A protein surface that mixes charged side chains with exposed hydrophobic ones poses a double problem: a binder must cover the nonpolar parts while compensating any polar group it takes out of water. The site considered here, on an ester cyclase from Flavobacteriaceae, is such a surface, made mostly of strands with adjoining loop and helix residues. The binder is a nanobody (VHH). Every structure and effect described comes from computational prediction, and none was measured.

Target sequence: MKQLQNKEIIKEMYDVILNRKEKDKANKYIDNEYLPKFNDVNKTLFESFPDILFEIEKIYSDNDNIVTFYNWAGTHTSDYRNIAATGKNIKVKGVSVYVLEDGKVINSKAMPDKLMFFQQLGLIPEDLLEKMMKSQ

Starting nanobody: QVQLQESGGGLVQAGGSLRLSCAASGSISRFYNGGWYRQAPGKEREFVAAILSDGSTIYADSVKGRFTISRDNAKNTVYLQMNSLKPEDTAVYYCAVRGRRPSEPEYWGQGTQVTVSS

Folding the sequences together gives this model.
Amino acid sequence: MKQLQNKEIIKEMYDVILNRKEKDKANKYIDNEYLPKFNDVNKTLFESFPDILFEIEKIYSDNDNIVTFYNWAGTHTSDYRNIAATGKNIKVKGVSVYVLEDGKVINSKAMPDKLMFFQQLGLIPEDLLEKMMKSQ
Amino acid sequence: QVQLQESGGGLVQAGGSLRLSCAASGSISRFYNGGWYRQAPGKEREFVAAILSDGSTIYADSVKGRFTISRDNAKNTVYLQMNSLKPEDTAVYYCAVRGRRPSEPEYWGQGTQVTVSS
Repeated sequence: MKQLQNKEIIKEMYDVILNRKEKDKANKYIDNEYLPKFNDVNKTLFESFPDILFEIEKIYSDNDNIVTFYNWAGTHTSDYRNIAATGKNIKVKGVSVYVLEDGKVINSKAMPDKLMFFQQLGLIPEDLLEKMMKSQ
Repeated sequence: QVQLQESGGGLVQAGGSLRLSCAASGSISRFYNGGWYRQAPGKEREFVAAILSDGSTIYADSVKGRFTISRDNAKNTVYLQMNSLKPEDTAVYYCAVRGRRPSEPEYWGQGTQVTVSS
């Protein structure tokens, strides 16, 4: 029951908060003390990829921990840190872990495939590893 | 299945204006965004503008302030108003739509030529 409820909470958070960006509803899913950190972590990504959408491929539960395997896609239309907007459409895979307490996220960690991200932006050659292995 | 048809391209002098239209053969309200891309000869296709399902708009820096994207859901049409055109805007302009799942644009038009003479 608790694990099923937590999975549905995370699925709904992805839809309402991450995809629809209904920030005024965030305290339904995210603990108020954690919310500023949650927003800060995602701010740059949402600013650089305003059309970003997430999709959960697989979701796992272990007590109060929820693990999502996801995709996201978006268009790089604004600077990302010191990387000028490239205009490229990209699709990135990742894993996130969420810790819930009383049905709300109190901590999270995202582990996106950063190599895939930078390769699709054209900043890392797709054959970089092959070239490095060949030179050694 | 959705088909997109662009129109409104042509030859225009620098400083002039054109309005591109993209008519869809199916409802575009189920798509997350409608957008415009362009490709000049010998160059890669680049993003121009998009309008999201919530009506918010996104522009490439090179066109910001000069181009305006809009949508008419009743007519199933996305528009690109292009003002203060420059020779650098010369390209084939493509309409594209993306659904609500994370993906590249799902459907593309065949393109309409815009040529800006100096």

Numbering is sequential along each chain and follows no antibody scheme. Swaps are always in the nanobody, and target residues are labelled as such. Each variant is built from and compared with the current lead, initially the starting design.

The first variant pairs Y59S in CDR2 with E104D in CDR3, and predicted binding is reduced. One swap removes an aromatic ring and the other shortens an acid. Neither this variant nor the starting design can be placed reliably on the target, so contacts cannot explain the difference. Both swaps are dropped.

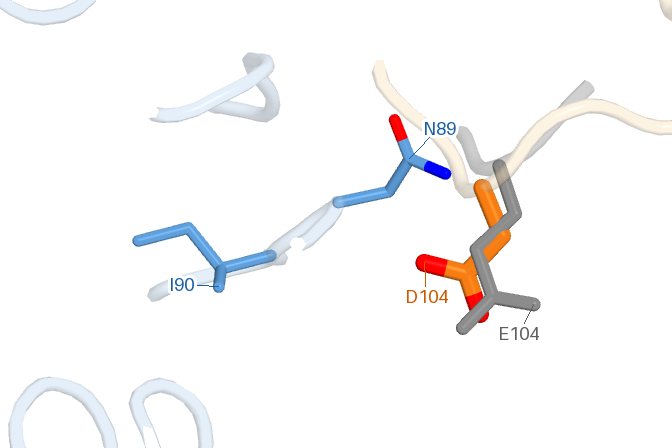
E104D is shown near target N89 and I90, with the old side chain gray, the new one orange and target residues blue. Only one of the repeated predictions is pictured each time, with dashes for its possible hydrogen bonds; the description keeps to bonds found in a majority of the models.

N33Q, in CDR1, gives a better predicted binder. The nanobody now takes a well-defined position, with Q33 hydrogen bonding to the backbone of target D51 and resting against target D51 and L53. Glutamine carries the same amide as asparagine one methylene further out, and that reach plausibly allows the bond. This variant becomes the current lead.

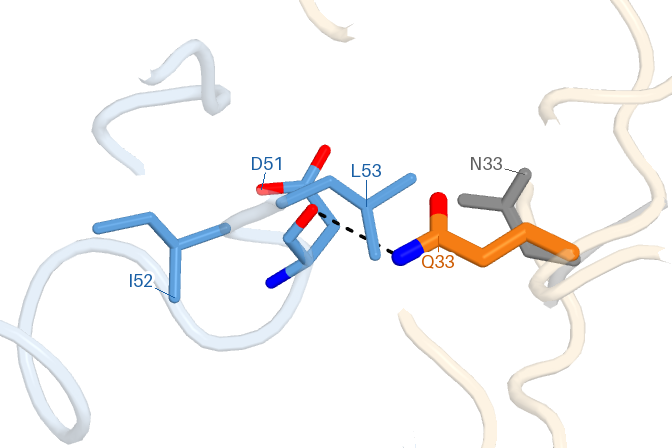
N33Q is shown beside target D51, I52 and L53, with the old binder laid onto the new pose.

With Y32K in CDR1 and P102W in CDR3, the predicted effect is strongly negative. In the lead, Y32 hydrogen bonds to target D15 and lies against target N19, R20 and L53, while P102 sits on a strand patch formed by target L53, E55, N71, W72 and A73. The variant has no dependable placement. Losing the tyrosine ring or crowding the patch with tryptophan could each be responsible.

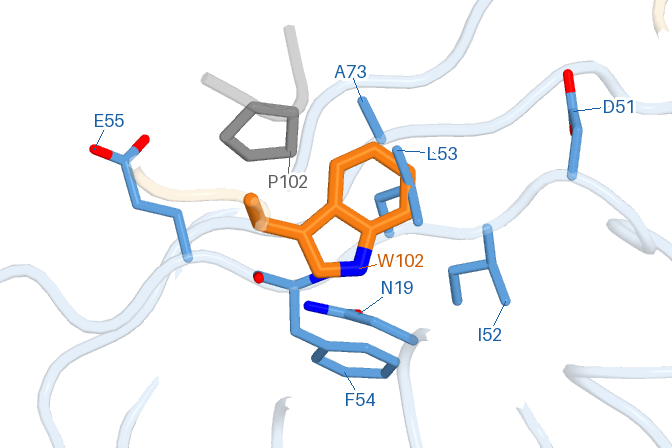
P102W is shown near target L53, F54, E55 and A73, with the variant laid onto the earlier pose.

Combining L52K in CDR2 with R98V in CDR3 is expected to hurt badly. L52 lies against target D51, and R98 forms a salt bridge with that aspartate as well as hydrogen bonds to the backbone of target D51 and A73. Valine's side chain can make none of these polar bonds, and the variant finds no settled position, although the lysine may share the blame.

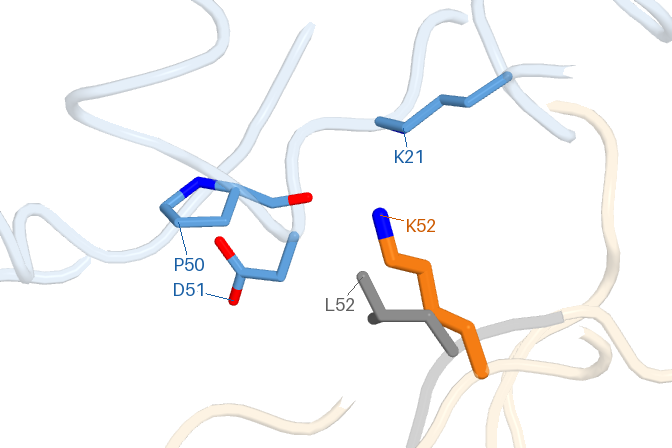
L52K is shown near target K21, P50 and D51, with the variant laid onto the earlier pose.

Q33V with P102Q makes a far poorer predicted binder. Valine lacks the amide that reaches the backbone of target D51, and glutamine replaces the rigid ring on the strand patch with a flexible polar chain. Either change might explain why the modelled complex becomes uncertain. The lead still carries N33Q alone.

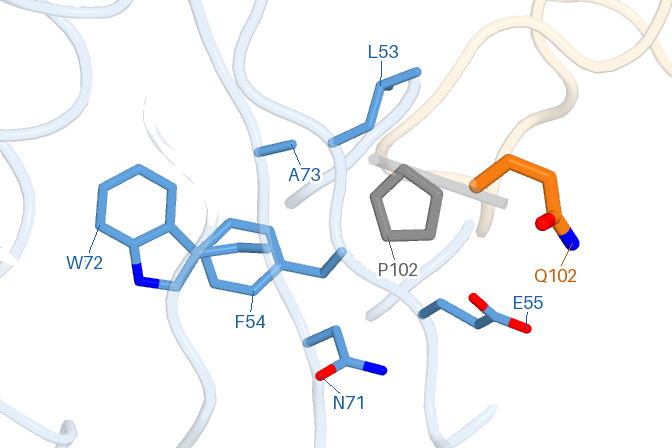
P102Q is shown against target L53, E55, W72 and A73, with the variant laid onto the earlier pose.

When Y32H is joined by R100W in CDR3, predicted binding is improved. R100 only grazes target E55, whereas W100 lies against target R20 and L53. H32 gives up tyrosine's hydrogen bond to target D15 and settles on target D51 and L53. An indole suits both a leucine and the flat face of an arginine, so tryptophan may be taking over surface that tyrosine covered, though neither swap is tested alone.

The pose also shifts. Q33 now bonds to the side chain of target D51 and leaves target L53, and both Q33 and R98 lose their bonds to that aspartate's backbone. Framework Y37 gains a hydrogen bond to target N89, and P102 reaches target F54. Both swaps join the current lead.

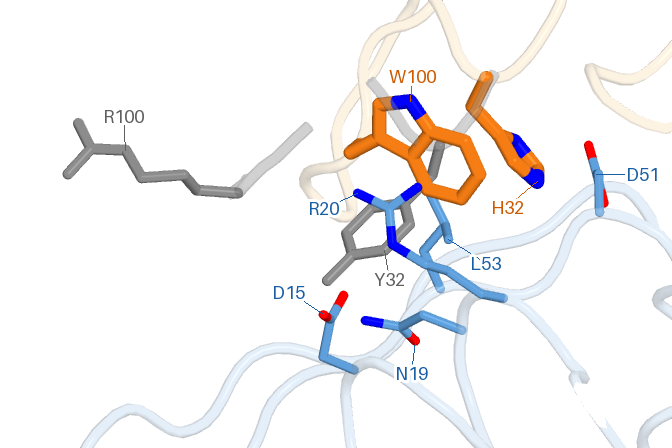
Y32H and R100W are shown with target D15, N19, R20, D51 and L53.

L52E on its own sharply reduces predicted binding. Leucine rests against target D51, and with glutamate in its place the nanobody cannot be positioned with confidence. Repulsion between the acids is a reasonable inference, but the earlier lysine variant also fares badly, so the loss of leucine's nonpolar bulk may matter too.

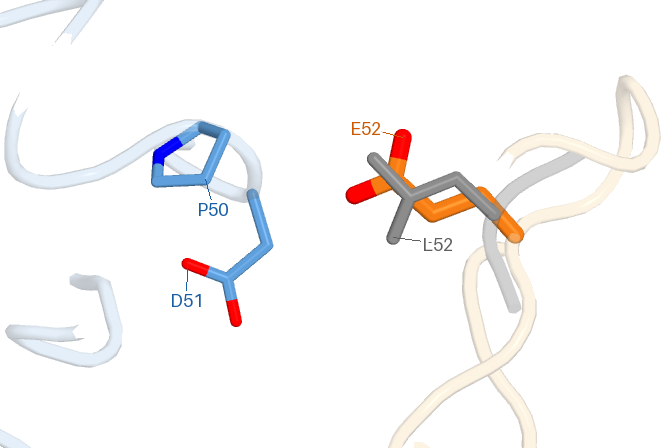
L52E is shown beside target P50 and D51.

H32Y together with Q33S leaves predicted binding essentially unchanged. Tyrosine keeps the contacts with target D51 and L53 and adds a hydrogen bond to target K21, while the short serine loses glutamine's bond to target D51 and finds no steady partner. R98 gains bonds to the backbone of target D51 and A73, and Y37 loses its bond to target N89. Gains and losses appear to cancel, and the lead keeps H32 and Q33.

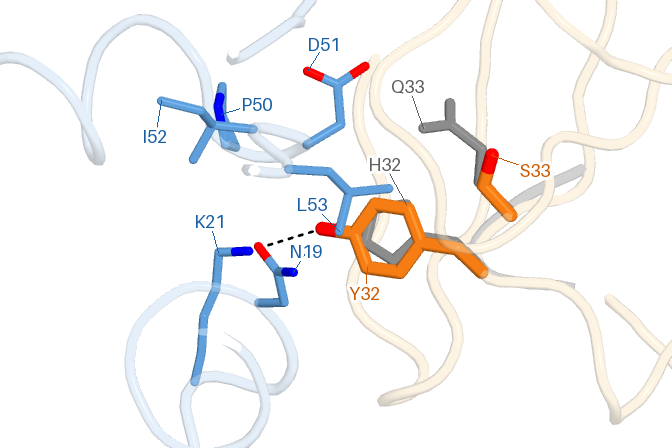
H32Y and Q33S are shown with target K21, D51 and L53.

At the same positions, H32T and Q33F have a large negative predicted effect. Threonine removes the ring lying on target D51 and L53, and phenylalanine puts a bulky nonpolar group where glutamine bonds to the aspartate. No reliable arrangement emerges. Since the serine variant manages without that bond, the missing ring or the added bulk seems the likelier cause.

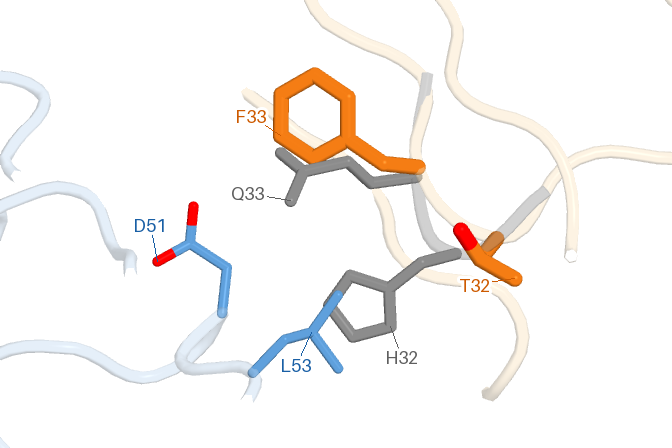
H32T and Q33F are shown beside target D51 and L53, with the variant laid onto the earlier pose.

R30S in CDR1 plus E106D in CDR3 is expected to help. Neither position makes steady contact with the target before or after. The gains appear elsewhere: framework E44 forms a salt bridge with target K88, framework F47 meets target G87, and R101 in CDR3 leans on target E55. An indirect effect on loop shape or overall charge is possible, but the contacts do not reveal the cause. Both swaps are carried into the current lead.

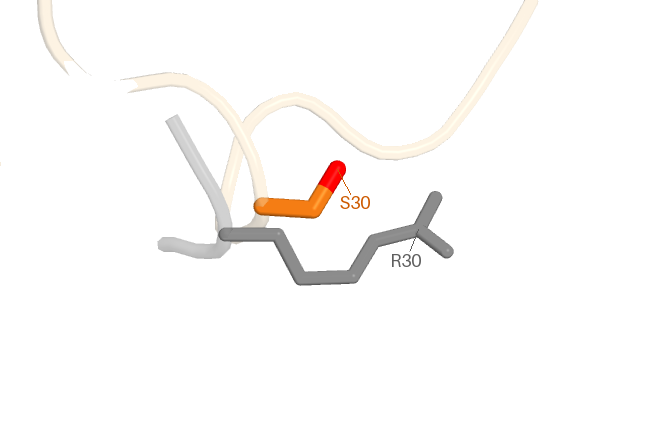
R30S is shown with no target residue close enough to be drawn.

Two CDR2 swaps, L52V and I58V, yield a much poorer predicted binder. V52 still touches target D51, but where I58 spans target P50, D51 and T77, V58 reaches only the threonine. Q33 trades its bond to target D51 for one to target T75, and the salt bridge to target K88 disappears. A new bond from H32 to the backbone of target D51 evidently does not compensate. Each swap removes just one carbon, which suggests that the fit here depends on size as well as hydrophobicity.

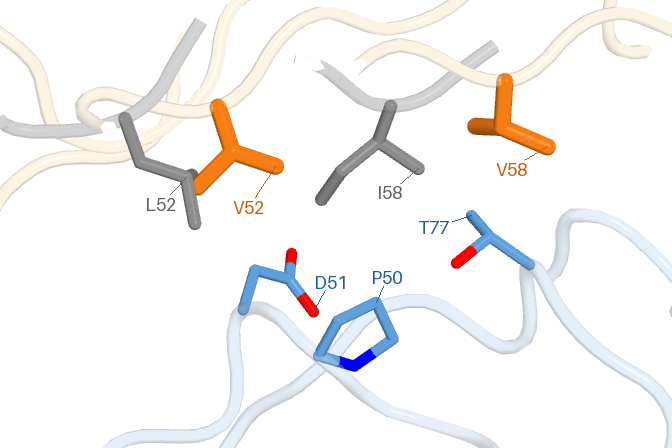
L52V and I58V are shown with target P50, D51 and T77.

For L52A with E104L, predicted binding is greatly reduced. Alanine removes most of the side chain that meets target D51, and leucine replaces an acid that only brushes target K91. The complex is no longer well defined. The other results at position 52 point toward the alanine, but this pair cannot establish that.

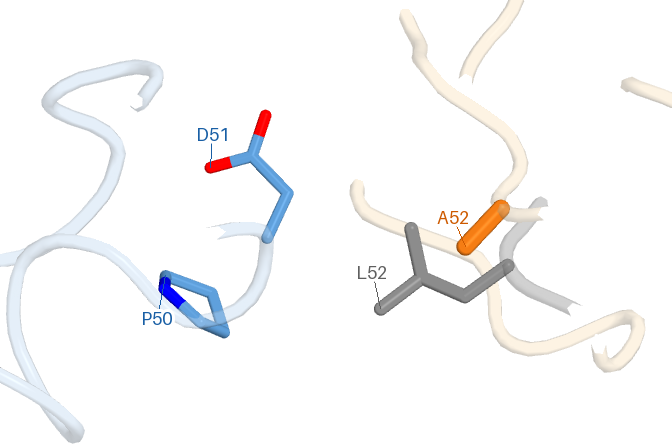
L52A is shown beside target P50 and D51.

H32R and W100F together are expected to hurt considerably. R32 keeps histidine's contact with target L53 but loses target D51, despite its complementary charge. F100 has no lasting contact, whereas tryptophan covers target R20 and L53. The smaller ring may be unable to span that surface.

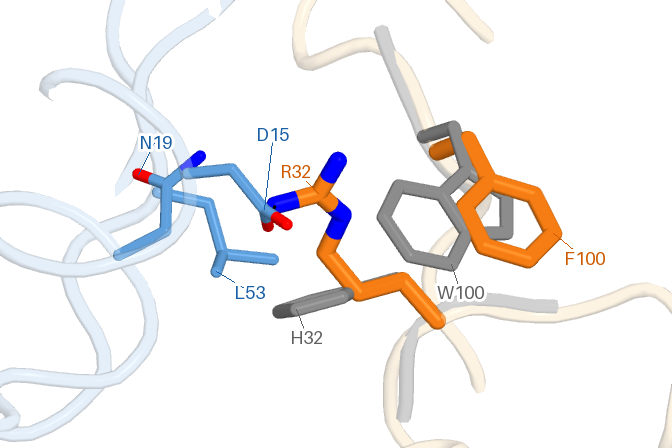
H32R and W100F are shown with target D15, N19 and L53, with the old binder laid onto the new pose.

L52E returns alongside S103N in CDR3, and the predicted effect is strongly negative. S103 hydrogen bonds to target E55 through both its backbone and its hydroxyl, a geometry that asparagine might disturb. The variant cannot be placed reliably, but L52E alone does the same to an earlier lead, so little can be concluded about S103N.

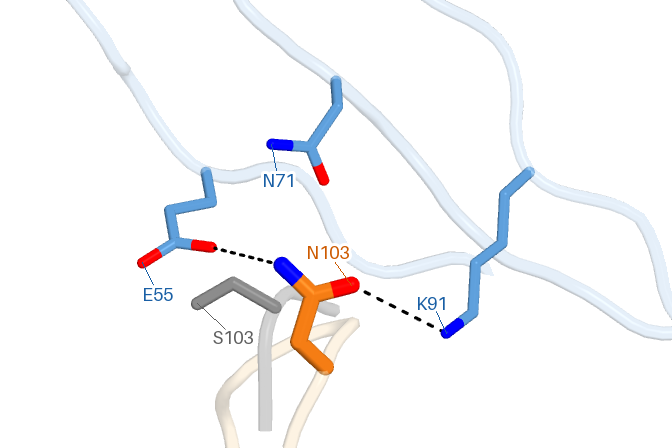
S103N is shown with target E55, N71 and K91.

The single swap P102R produces a far poorer predicted binder. Arginine keeps much of proline's footprint and adds a salt bridge to target E55 and a hydrogen bond to target N71. However, it loses target F54 and the backbone hydrogen bond to target K91, and brings its positive charge close to that lysine. The contacts of E44 with target K88 and F47 with target G87 also go, as does the packing of R101 against target E55. The new polar bonds seem unable to repay the loss of proline's compact fit.

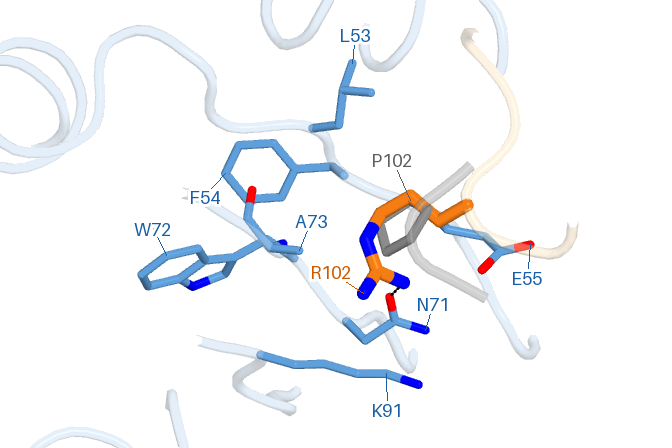
P102R is shown among target L53, F54, E55, N71, W72, A73 and K91.

With P102K and S103Y, predicted binding is heavily reduced. Lysine puts a flexible cation where proline bonds to target K91, and tyrosine is probably too long to reproduce serine's bond to target E55. No trustworthy pose remains to distinguish these explanations.

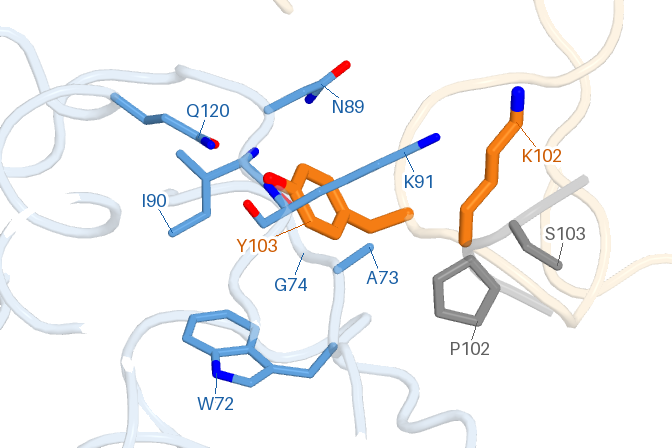
P102K and S103Y are shown near target W72, A73, N89 and K91, with the variant laid onto the earlier pose.

W100D combined with P102L is expected to hurt severely. Aspartate abandons target R20 and L53 and only skims target E55. Leucine preserves most of proline's contacts and adds a backbone hydrogen bond to target E55, but loses target W72. The pose shifts, separating H32 from target D51 and breaking the bond from Y37 to target N89. Removing the indole is a plausible cause, as is losing proline's rigidity. Neither swap is kept.

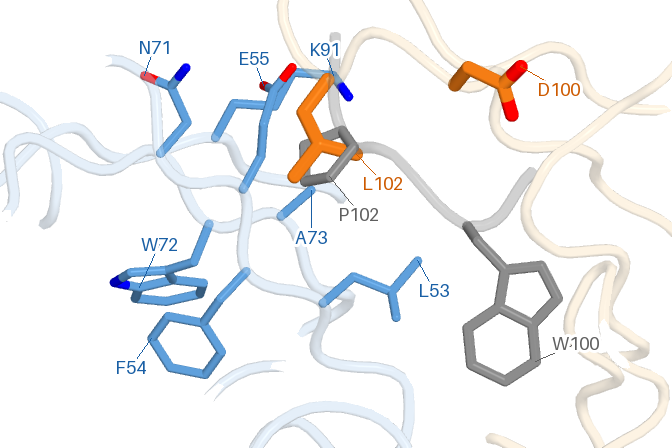
W100D and P102L are shown with target L53, F54, E55, W72, A73 and K91.

The best design overall carries R30S, Y32H, N33Q, R100W and E106D. It is a far better predicted binder than the start, and its interface is modelled with confidence.

Final nanobody: QVQLQESGGGLVQAGGSLRLSCAASGSISSFHQGGWYRQAPGKEREFVAAILSDGSTIYADSVKGRFTISRDNAKNTVYLQMNSLKPEDTAVYYCAVRGWRPSEPDYWGQGTQVTVSS

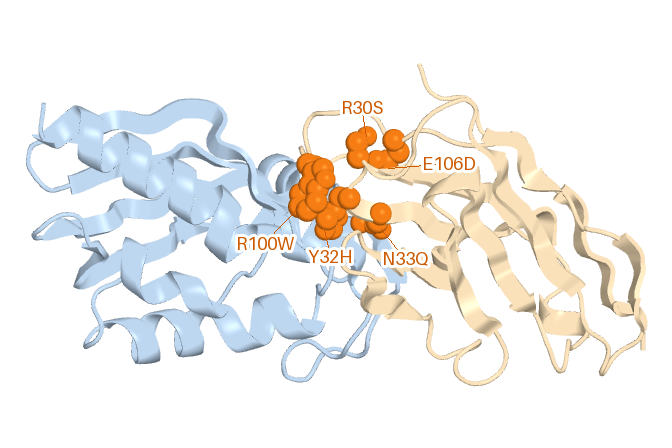
The final complex is shown with the target pale blue, the binder pale orange and the side chains that differ from the start as orange spheres.

The predictions favor a binder that surrounds target D51, with a ring at position 32, glutamine at 33, arginine at 98 for the salt bridge, and full-sized aliphatic side chains at 52 and 58. Tyrosine with serine is a comparable pair at 32 and 33. In CDR3, they favor tryptophan at 100 over target R20 and L53, proline at 102 on the strand patch, and R101 and S103 as polar partners for target E55. Framework Y37, E44 and F47 extend the interface to target N89, K88 and G87, while S30 and D106 are favored as a pair without steady contacts of their own.

The clearest things to avoid are glutamate at 52 and arginine at 102, each tested alone. Paired swaps also argue against trimming the CDR2 side chains, shrinking the ring at 100 or placing a hydrophobic group at 33. On this surface, preserving a close fit is expected to matter more than adding a charge that looks complementary.